# Side-chain preferences of a minibinder against a Phd/YefM antitoxin

The binder covers two helices and their connecting loop on a type II toxin-antitoxin system Phd/YefM family antitoxin from Gammaproteobacteria. One helix presents leucines flanked by charged residues, and the other presents methionine and aromatic rings.

Target sequence: MQTVNSVDAKNSFGKVVMKAQSEPVCISKNGQAVAVMMSMDEYESIQSLREQLLHQRLDKALDDVQAGRVRDGLEVHEDMRKKYFNGQV

Starting minibinder, 91 residues: SKEIVEALYNAIFLDEEESPGVGSKLSNLFEKVMEIFYEQPDLTEKELEIIESALSKVEDSLTGEDEKRAKRVARKVKAIVRALIRRVRSQ

Structure prediction before any mutation:
Amino acid sequence: MQTVNSVDAKNSFGKVVMKAQSEPVCISKNGQAVAVMMSMDEYESIQSLREQLLHQRLDKALDDVQAGRVRDGLEVHEDMRKKYFNGQV
Amino acid sequence: SKEIVEALYNAIFLDEEESPGVGSKLSNLFEKVMEIFYEQPDLTEKELEIIESALSKVEDSLTGEDEKRAKRVARKVKAIVRALIRRVRSQ
């Protein structure tokens, strides 16, 4: 993946857009990666994969419920309290 | 965001008609939904619609007298997701 600093990206925006059609371009600022420019085709492919994975995660959970593969509610509550609230609720 | 995860937690576990931590047939699904919102703060409108659709399927399948709490929780969680969809659409 090519890296272009933000000043050069501004000054050569059209070139960076054209490079992004073939391969994502990392935009840096002060030596730090701060953004990525990519083609709409690549963005849509990533989005499609995210949606596919989301479907799989939800379908797995639904199948577990229907098959009776459920956890004890007190255990689930405690795990979620620790994971998301560091035990503070 | 933390606000959304807190709203989901309250809808799932702090149901005013039952004690906290009372088990539900849907606990695995609700845990997964919270996990998704925690991990992915930038869910798109289409992703939110996928989650809403799964919740609607579950809500519609819950018809028994012993499933009223699960149906109420599913409805509350779905309402939160629908509000987020409206927020995204208004941007």

All structures and binding outcomes here come from computation, not measurement. Each step applies the binder mutations in its heading to the working design, the best so far, and is judged against it.

## 1. F13Q + G21E + K32E + I50E

Binder Phe13 rests against target Val76, His77 and Met80, and Gly21 shares a backbone hydrogen bond with target Leu74. Binder Lys32 adjoins target Arg57, while Ile50 meets target Glu51, Leu54 and His55.

The calculation disfavors this step. Binder Glu32 gains a salt bridge to target Arg57, but Gln13 retains only target His77 and the backbone bond disappears. These losses probably outweigh the better charge pairing.

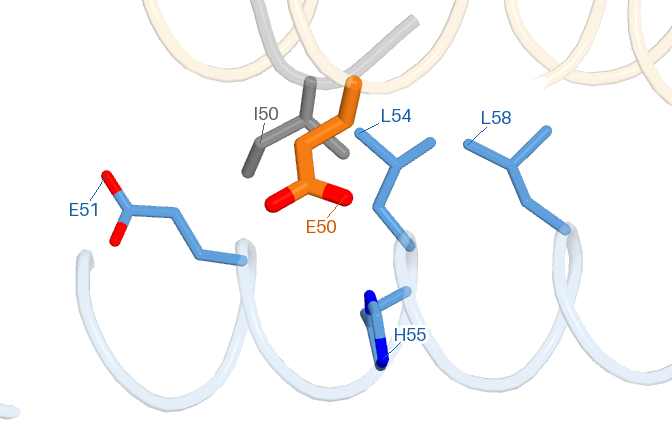
I50E beside target Glu51, Leu54, His55 and Leu58, with the old side chain gray, the new one orange and target residues blue. Only one of the repeated predictions is pictured each time, with dashes for its possible hydrogen bonds; a bond that most other predictions lack is treated as absent in the text.

## 2. L29I + K32M + Y38S + I50L

Binder Leu29 touches target Ala61 and Leu62, and Tyr38 touches target Tyr84. Binder Lys32 and Ile50 face the leucine-rich helix.

Predicted binding is essentially unchanged, and the starting design stays. Binder Met32 extends to target Leu58 and Ala61, whereas Ile29 and Leu50 lose partners, so gains and losses may cancel.

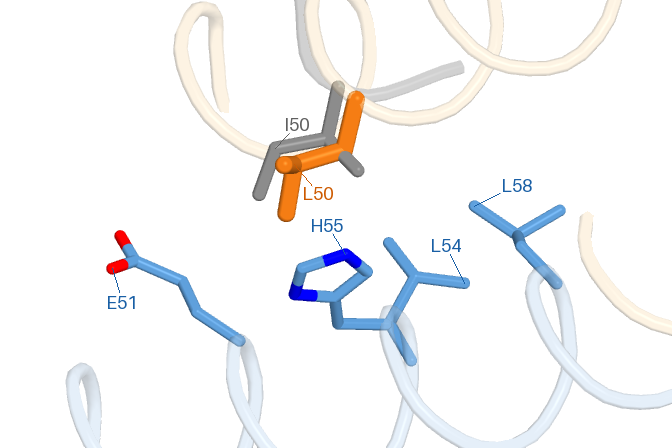
I50L with target Glu51, Leu54, His55 and Leu58.

## 3. V33I + I51R + V58E

Binder Ile51 and Val58 cover target Leu54 and Leu62, respectively, and Val33 grazes target Leu58.

The variant is predicted to bind more weakly. It adopts a different pose in which none of the new residues holds a steady contact. Charged side chains are probably poor partners for these leucines.

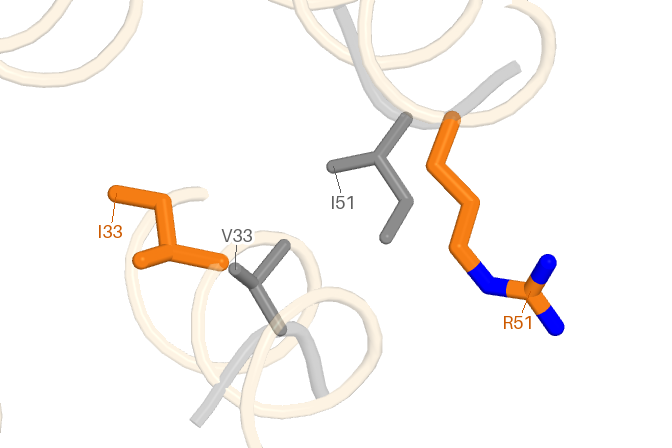
I51R and V33I, with the old binder laid onto the new pose.

## 4. E6N + L29F + K32G + L43S

Binder Glu6 contacts target Phe85, and Leu43 brushes target Arg50. Binder Leu29 and Lys32 together cover target Arg57, Ala61 and Leu62.

The predicted effect is negative. Binder Phe29 exchanges target Leu62 for Leu58, and binder Glu35 loses its salt bridge to target Arg57. Glycine, being flexible, may also loosen the binder's second helix.

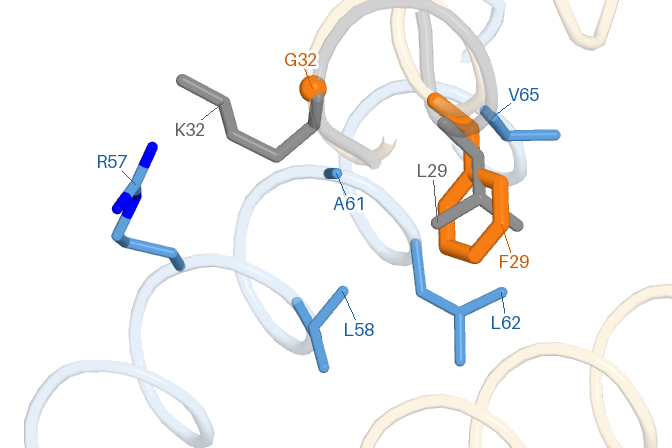
L29F and K32G near target Arg57, Leu58, Ala61 and Leu62.

## 5. E31P + K46L + E47M + I51V

Binder Glu31, Lys46 and Glu47 form salt bridges with target Arg71, Glu51 and Arg50, respectively. Binder Ile51 lies against target Leu54.

This step is computed to be strongly unfavorable, and no reliable pose emerges. Removing those charges and placing a proline within a helix are both plausible causes.

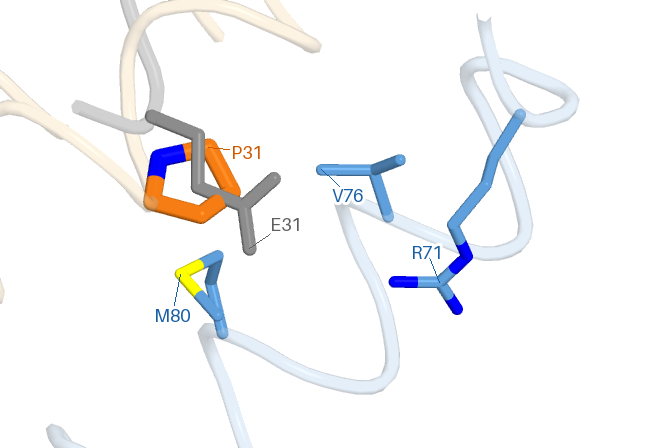
E31P with target Arg71, Val76 and Met80.

## 6. K25S + I36M + K46S + V58K

Binder Ile36 and Val58 line target Leu54, Leu58 and Leu62. Binder Lys46 pairs with target Glu51, and Lys25 skims target Val65 and Val70.

The mutations are predicted to impair binding severely, leaving the binder's placement uncertain. A lysine facing the leucines and the removal of a salt bridge may both contribute.

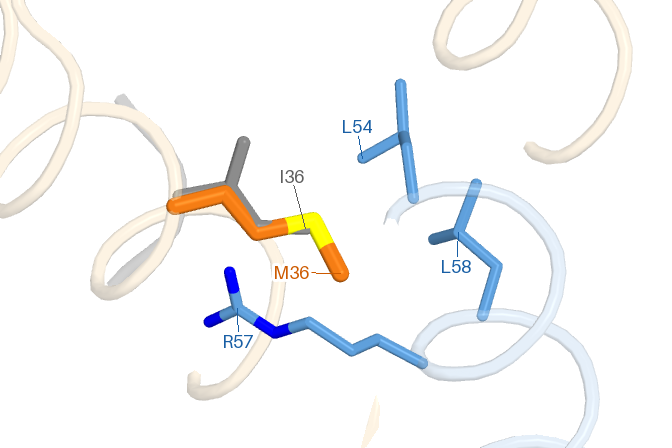
I36M beside target Leu54, Arg57 and Leu58.

## 7. S27Q + M34V + E35Y + K46Y

Binder Ser27 touches target Val76, and Met34 meets target Met80 and Tyr84. Binder Glu35 pairs with target Arg57 and Lys83, and Lys46 with target Glu51.

The calculation strongly disfavors the set and yields no dependable pose. Tyrosines cannot form salt bridges, and valine lacks methionine's reach, either of which could matter.

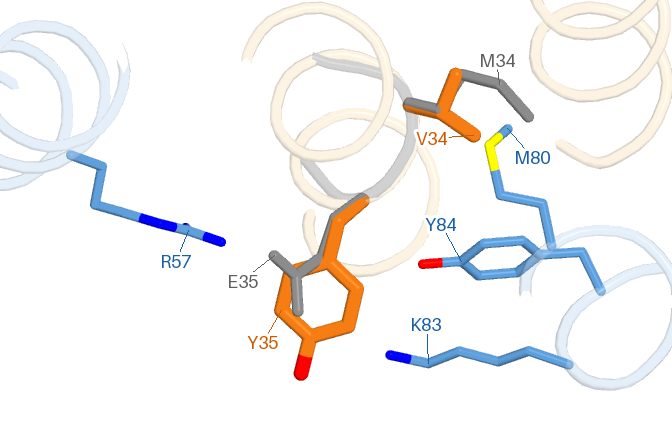
E35Y and M34V with target Arg57, Met80, Lys83 and Tyr84.

## 8. E6H + L29Q + E35K + I51L

Binder Glu6 and Ile51 contact target Phe85 and Leu54, respectively. Binder Leu29 covers target Ala61 and Leu62, while Glu35 links target Arg57 and Lys83.

Much weaker binding is predicted, with no trustworthy structure. Charge reversal between basic target residues is a likely cause, perhaps compounded by a polar glutamine facing a nonpolar patch.

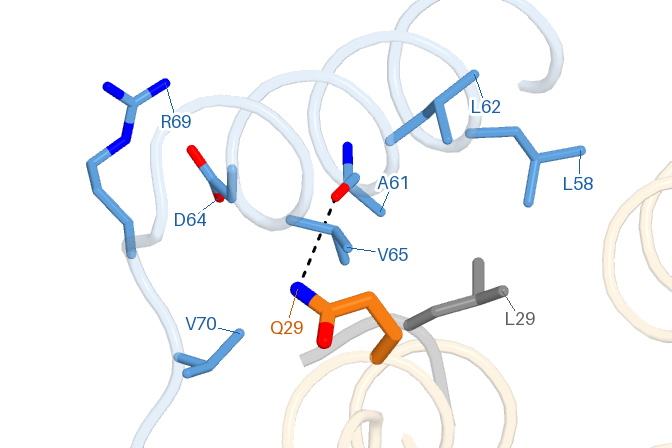
L29Q near target Leu58, Ala61, Leu62 and Val65.

## 9. E6K + P20I + N28P

Binder Glu6 lies on target Phe85, Pro20 grazes target Leu74 and His77, and Asn28 hydrogen-bonds to the backbone of target Arg69.

This step is predicted to improve binding and becomes the working design. Binder Pro28 nestles among target Ala61, Asp64, Val65 and Val70, Ile20 engages target Leu74, and Lys6 keeps target Phe85. Added nonpolar contact probably outweighs the lost hydrogen bond and the lost salt bridge from binder Glu35 to target Lys83, although no single mutation can be credited.

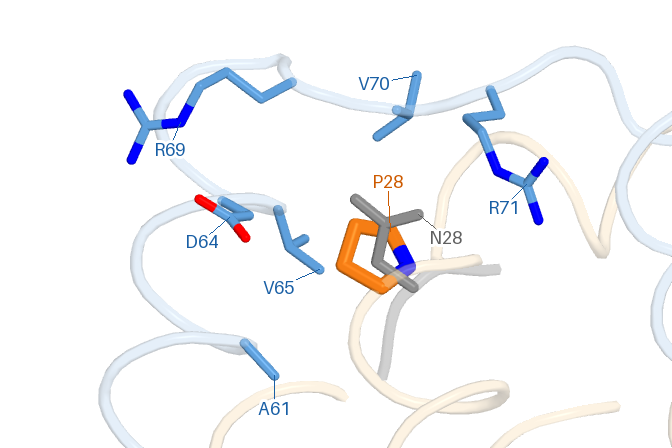
N28P with target Ala61, Asp64, Val65, Arg69 and Val70.

## 10. Y9Q + P28A + I50K

Binder Tyr9 contacts target His77, Arg81, Phe85 and Val89. Binder Pro28 sits by target Val65 and Val70, and Ile50 by target Leu54 and His55.

The predicted effect is strongly negative. The pose shifts, binder Gln9 trades the ring's contacts for a hydrogen bond to the backbone of target Tyr84, and binder Ala28 retains only target Val70. A salt bridge from binder Lys50 to target Asp59 apparently cannot replace the lost packing.

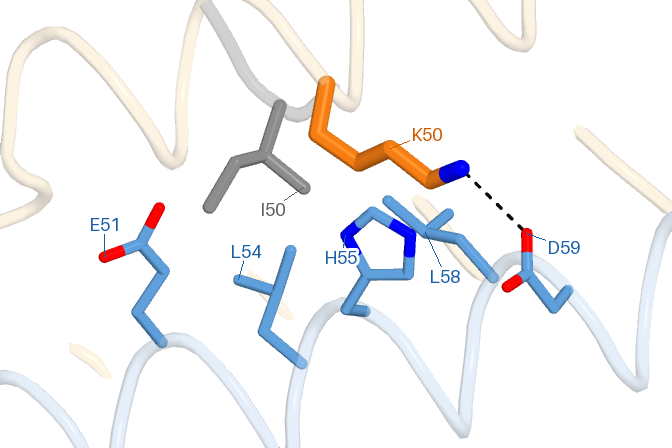
I50K beside target Leu54, His55, Leu58 and Asp59.

## 11. F13Y + K25L + K32E + E39V

Binder Phe13 covers target Val76, His77 and Met80, and Lys25 brushes target Val65 and Val70. Target Arg57 adjoins binder Lys32 and pairs with binder Glu39.

The computed effect is neutral, and the set is not retained. Binder Tyr13 preserves the ring's contacts. Target Arg57 now pairs with binder Glu32 instead of Glu35 and Glu39, which may be a roughly even exchange.

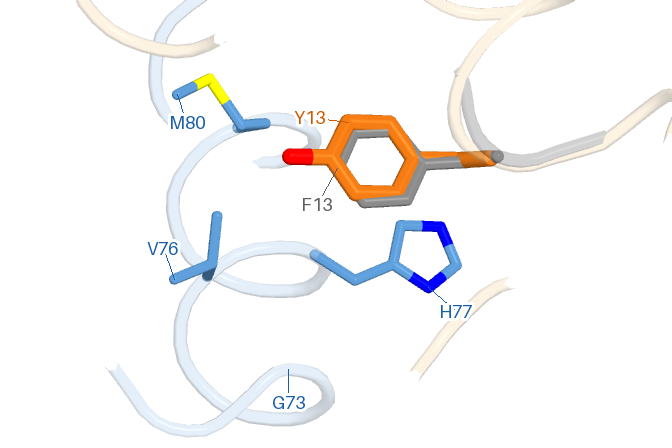
F13Y with target Val76, His77 and Met80.

## 12. Y9F + L29I + F30V + D42W

Binder Tyr9 hydrogen-bonds to target His77, and Leu29 touches target Leu62. Binder Phe30 and Asp42 only skim target Met80 and Arg50, respectively.

The calculation favors this combination, which is carried forward. Binder Phe9 loses the hydrogen bond but adds target Met80 to the ring's partners, and Ile29 moves onto target Ala61 and Val65. Binder Val30 and Trp42 remain marginal. Closer nonpolar fit may explain the gain, though the contributions are not separated.

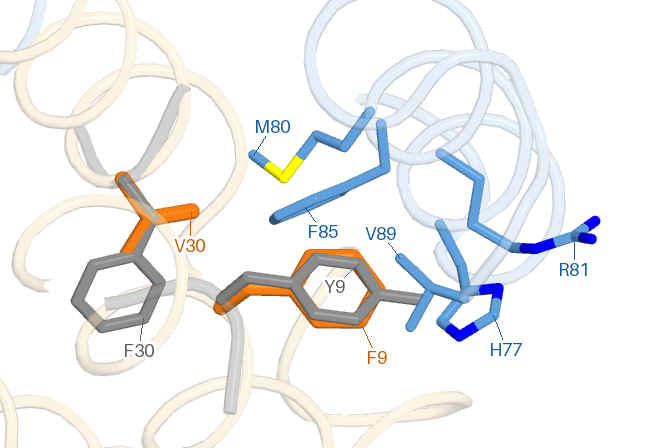
Y9F and F30V with target His77, Met80, Arg81, Phe85 and Val89.

## 13. A7M + E16L + G23M

Binder Ala7 and Glu16 have no lasting target contact, and Gly23 grazes target Gly73.

Predicted binding hardly moves, so the working design stands. Binder Leu16 reaches target His77 and Met23 reaches target Gly73, but losses elsewhere, including binder Phe13 against target Val76, may offset them.

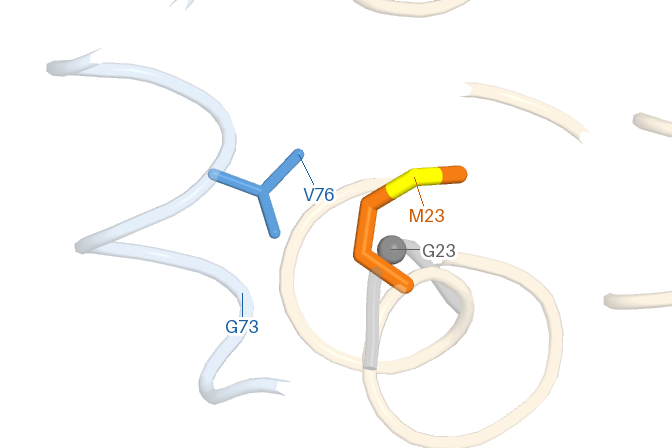
G23M near target Gly73 and Val76.

## 14. F9Y + K25V + F37N + E47D

Binder Phe9 occupies the site around target Met80, Lys25 skims target Val65 and Val70, and Phe37 has no steady partner. Binder Glu47 engages target Gln47, Arg50 and Leu54.

The set is computed to be unfavorable. Binder Tyr9 keeps its packing and regains its hydrogen bond, while the shorter Asp47 loses target Gln47 and lies near target Glu51. That repulsion may contribute, as may an effect of F37N on the binder's own fold.

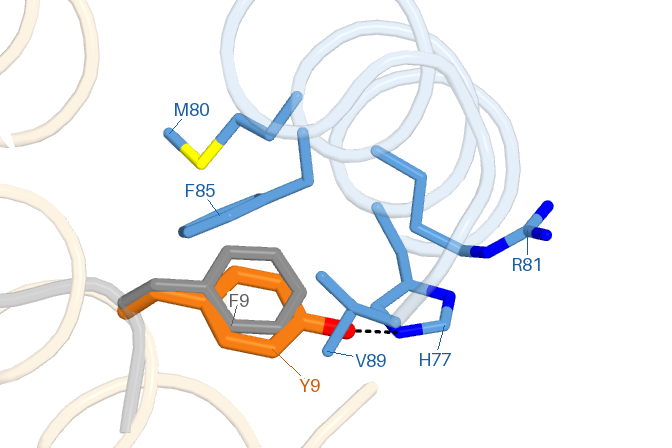
F9Y among target His77, Met80, Arg81, Phe85 and Val89.

## 15. F13I + P28V + Q40Y + K46R

Binder Phe13 covers target Val76, His77 and Met80, and Pro28 the patch around target Val65. Binder Gln40 brushes target Arg50, and Lys46 pairs with target Glu51.

These mutations are predicted to impair binding. Binder Arg46 keeps the salt bridge and Tyr40 meets target Arg50, but Ile13 loses target Val76 and Met80, and Val28 loses target Ala61 and Asp64. Shape seems to matter beyond hydrophobicity.

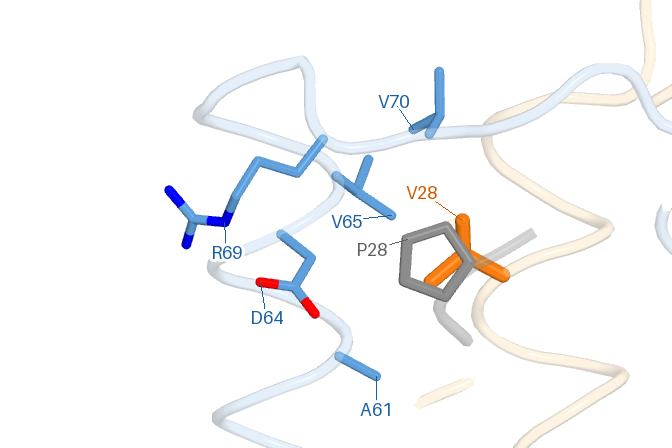
P28V beside target Ala61, Asp64, Val65 and Val70.

## 16. G23M + S24D + V30L

Binder Ser24 touches target Asp72, while Gly23 and Val30 lightly contact target Gly73 and Met80, respectively.

The calculation is indifferent, and the mutations are set aside. Binder Met23 covers target Gly73 and Val76, a gain perhaps balanced by repulsion between binder Asp24 and target Asp72.

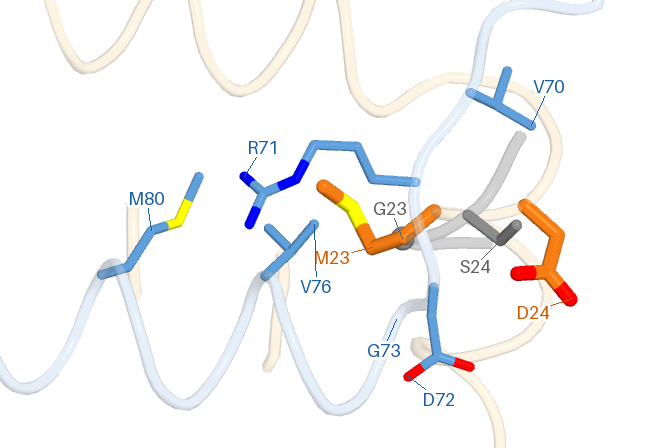
S24D and G23M near target Asp72, Gly73 and Val76.

## 17. F9M + E31Q + E39Q + Q40M

Binder Phe9 reaches from target His77 to Val89. Binder Glu31 and Glu39 pair with target Arg71 and Arg57, respectively, and Gln40 grazes target Arg50.

The variant is predicted to bind more weakly. Binder Met9 loses target Val89 and both salt bridges vanish, although Gln39 hydrogen-bonds to target Arg57. Neutral amides probably suit these arginines less well than carboxylates do.

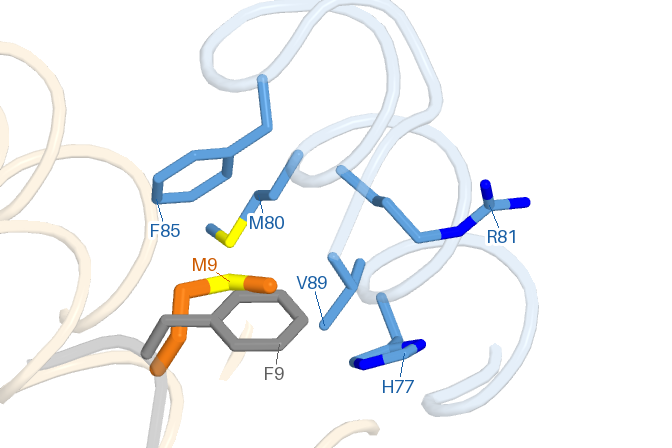
F9M with target His77, Met80, Arg81, Phe85 and Val89.

## 18. F13Q + S24M + L26E

Binder Phe13 lies against target Val76, His77 and Met80, Ser24 meets target Asp72, and Leu26 brushes target Val65.

The predicted effect is negative. Binder Met24 and Glu26 gain backbone hydrogen bonds to target Gly73 and Arg71, but Gln13 keeps only target His77. As in step 1, losing the ring is a plausible cause.

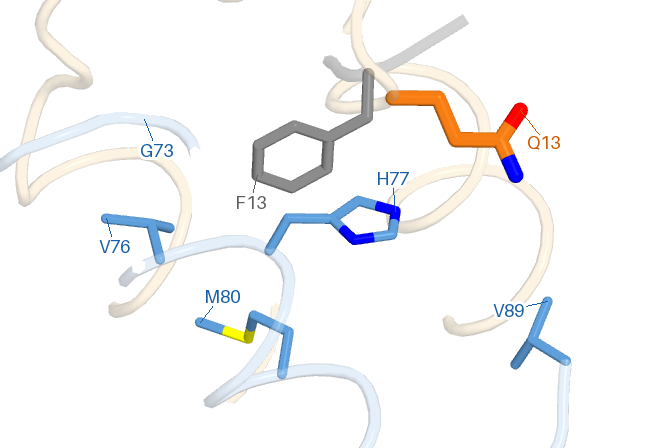
F13Q beside target Val76, His77 and Met80.

## The resulting design and the target's preferences

The best design combines steps 9 and 12, carrying E6K + Y9F + P20I + N28P + L29I + F30V + D42W. It is predicted to bind far more tightly than the start, with a confidently modelled interface.

Final sequence: SKEIVKALFNAIFLDEEESIGVGSKLSPIVEKVMEIFYEQPWLTEKELEIIESALSKVEDSLTGEDEKRAKRVARKVKAIVRALIRRVRSQ

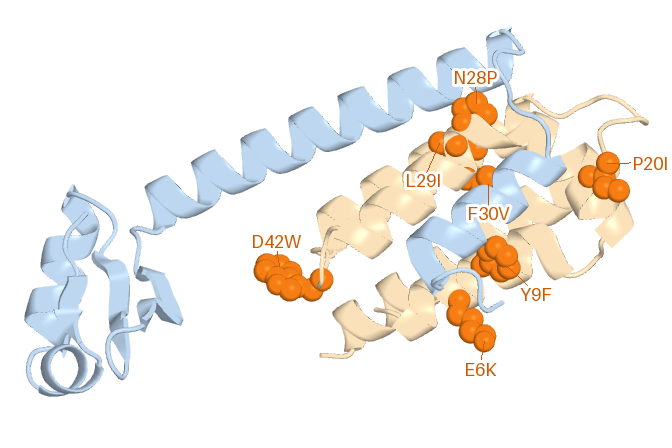
The final complex, with the target pale blue, the binder pale orange and side chains that differ from the start as orange spheres.

Because mutations come in groups, preferences at single positions remain inferences. The predictions favor aromatic rings at binder positions 9 and 13, around target His77 and Met80. They also favor nonpolar residues of suitable shape near the target's loop: binder Ile20 on target Leu74, and binder Pro28 and Ile29 on target Ala61 and Val65. The target's leucines appear best covered by aliphatic side chains at binder positions 36, 50, 51 and 58.

Around this core, the predictions favor glutamates at binder positions 31, 35, 39 and 47, facing target Arg71, Lys83, Arg57 and Arg50, and a positive residue at binder position 46, facing target Glu51. Extra peripheral bulk brings little computed benefit. The combinations to avoid are those that remove the aromatic rings, put charges against the leucines, or strip salt bridges without replacing them.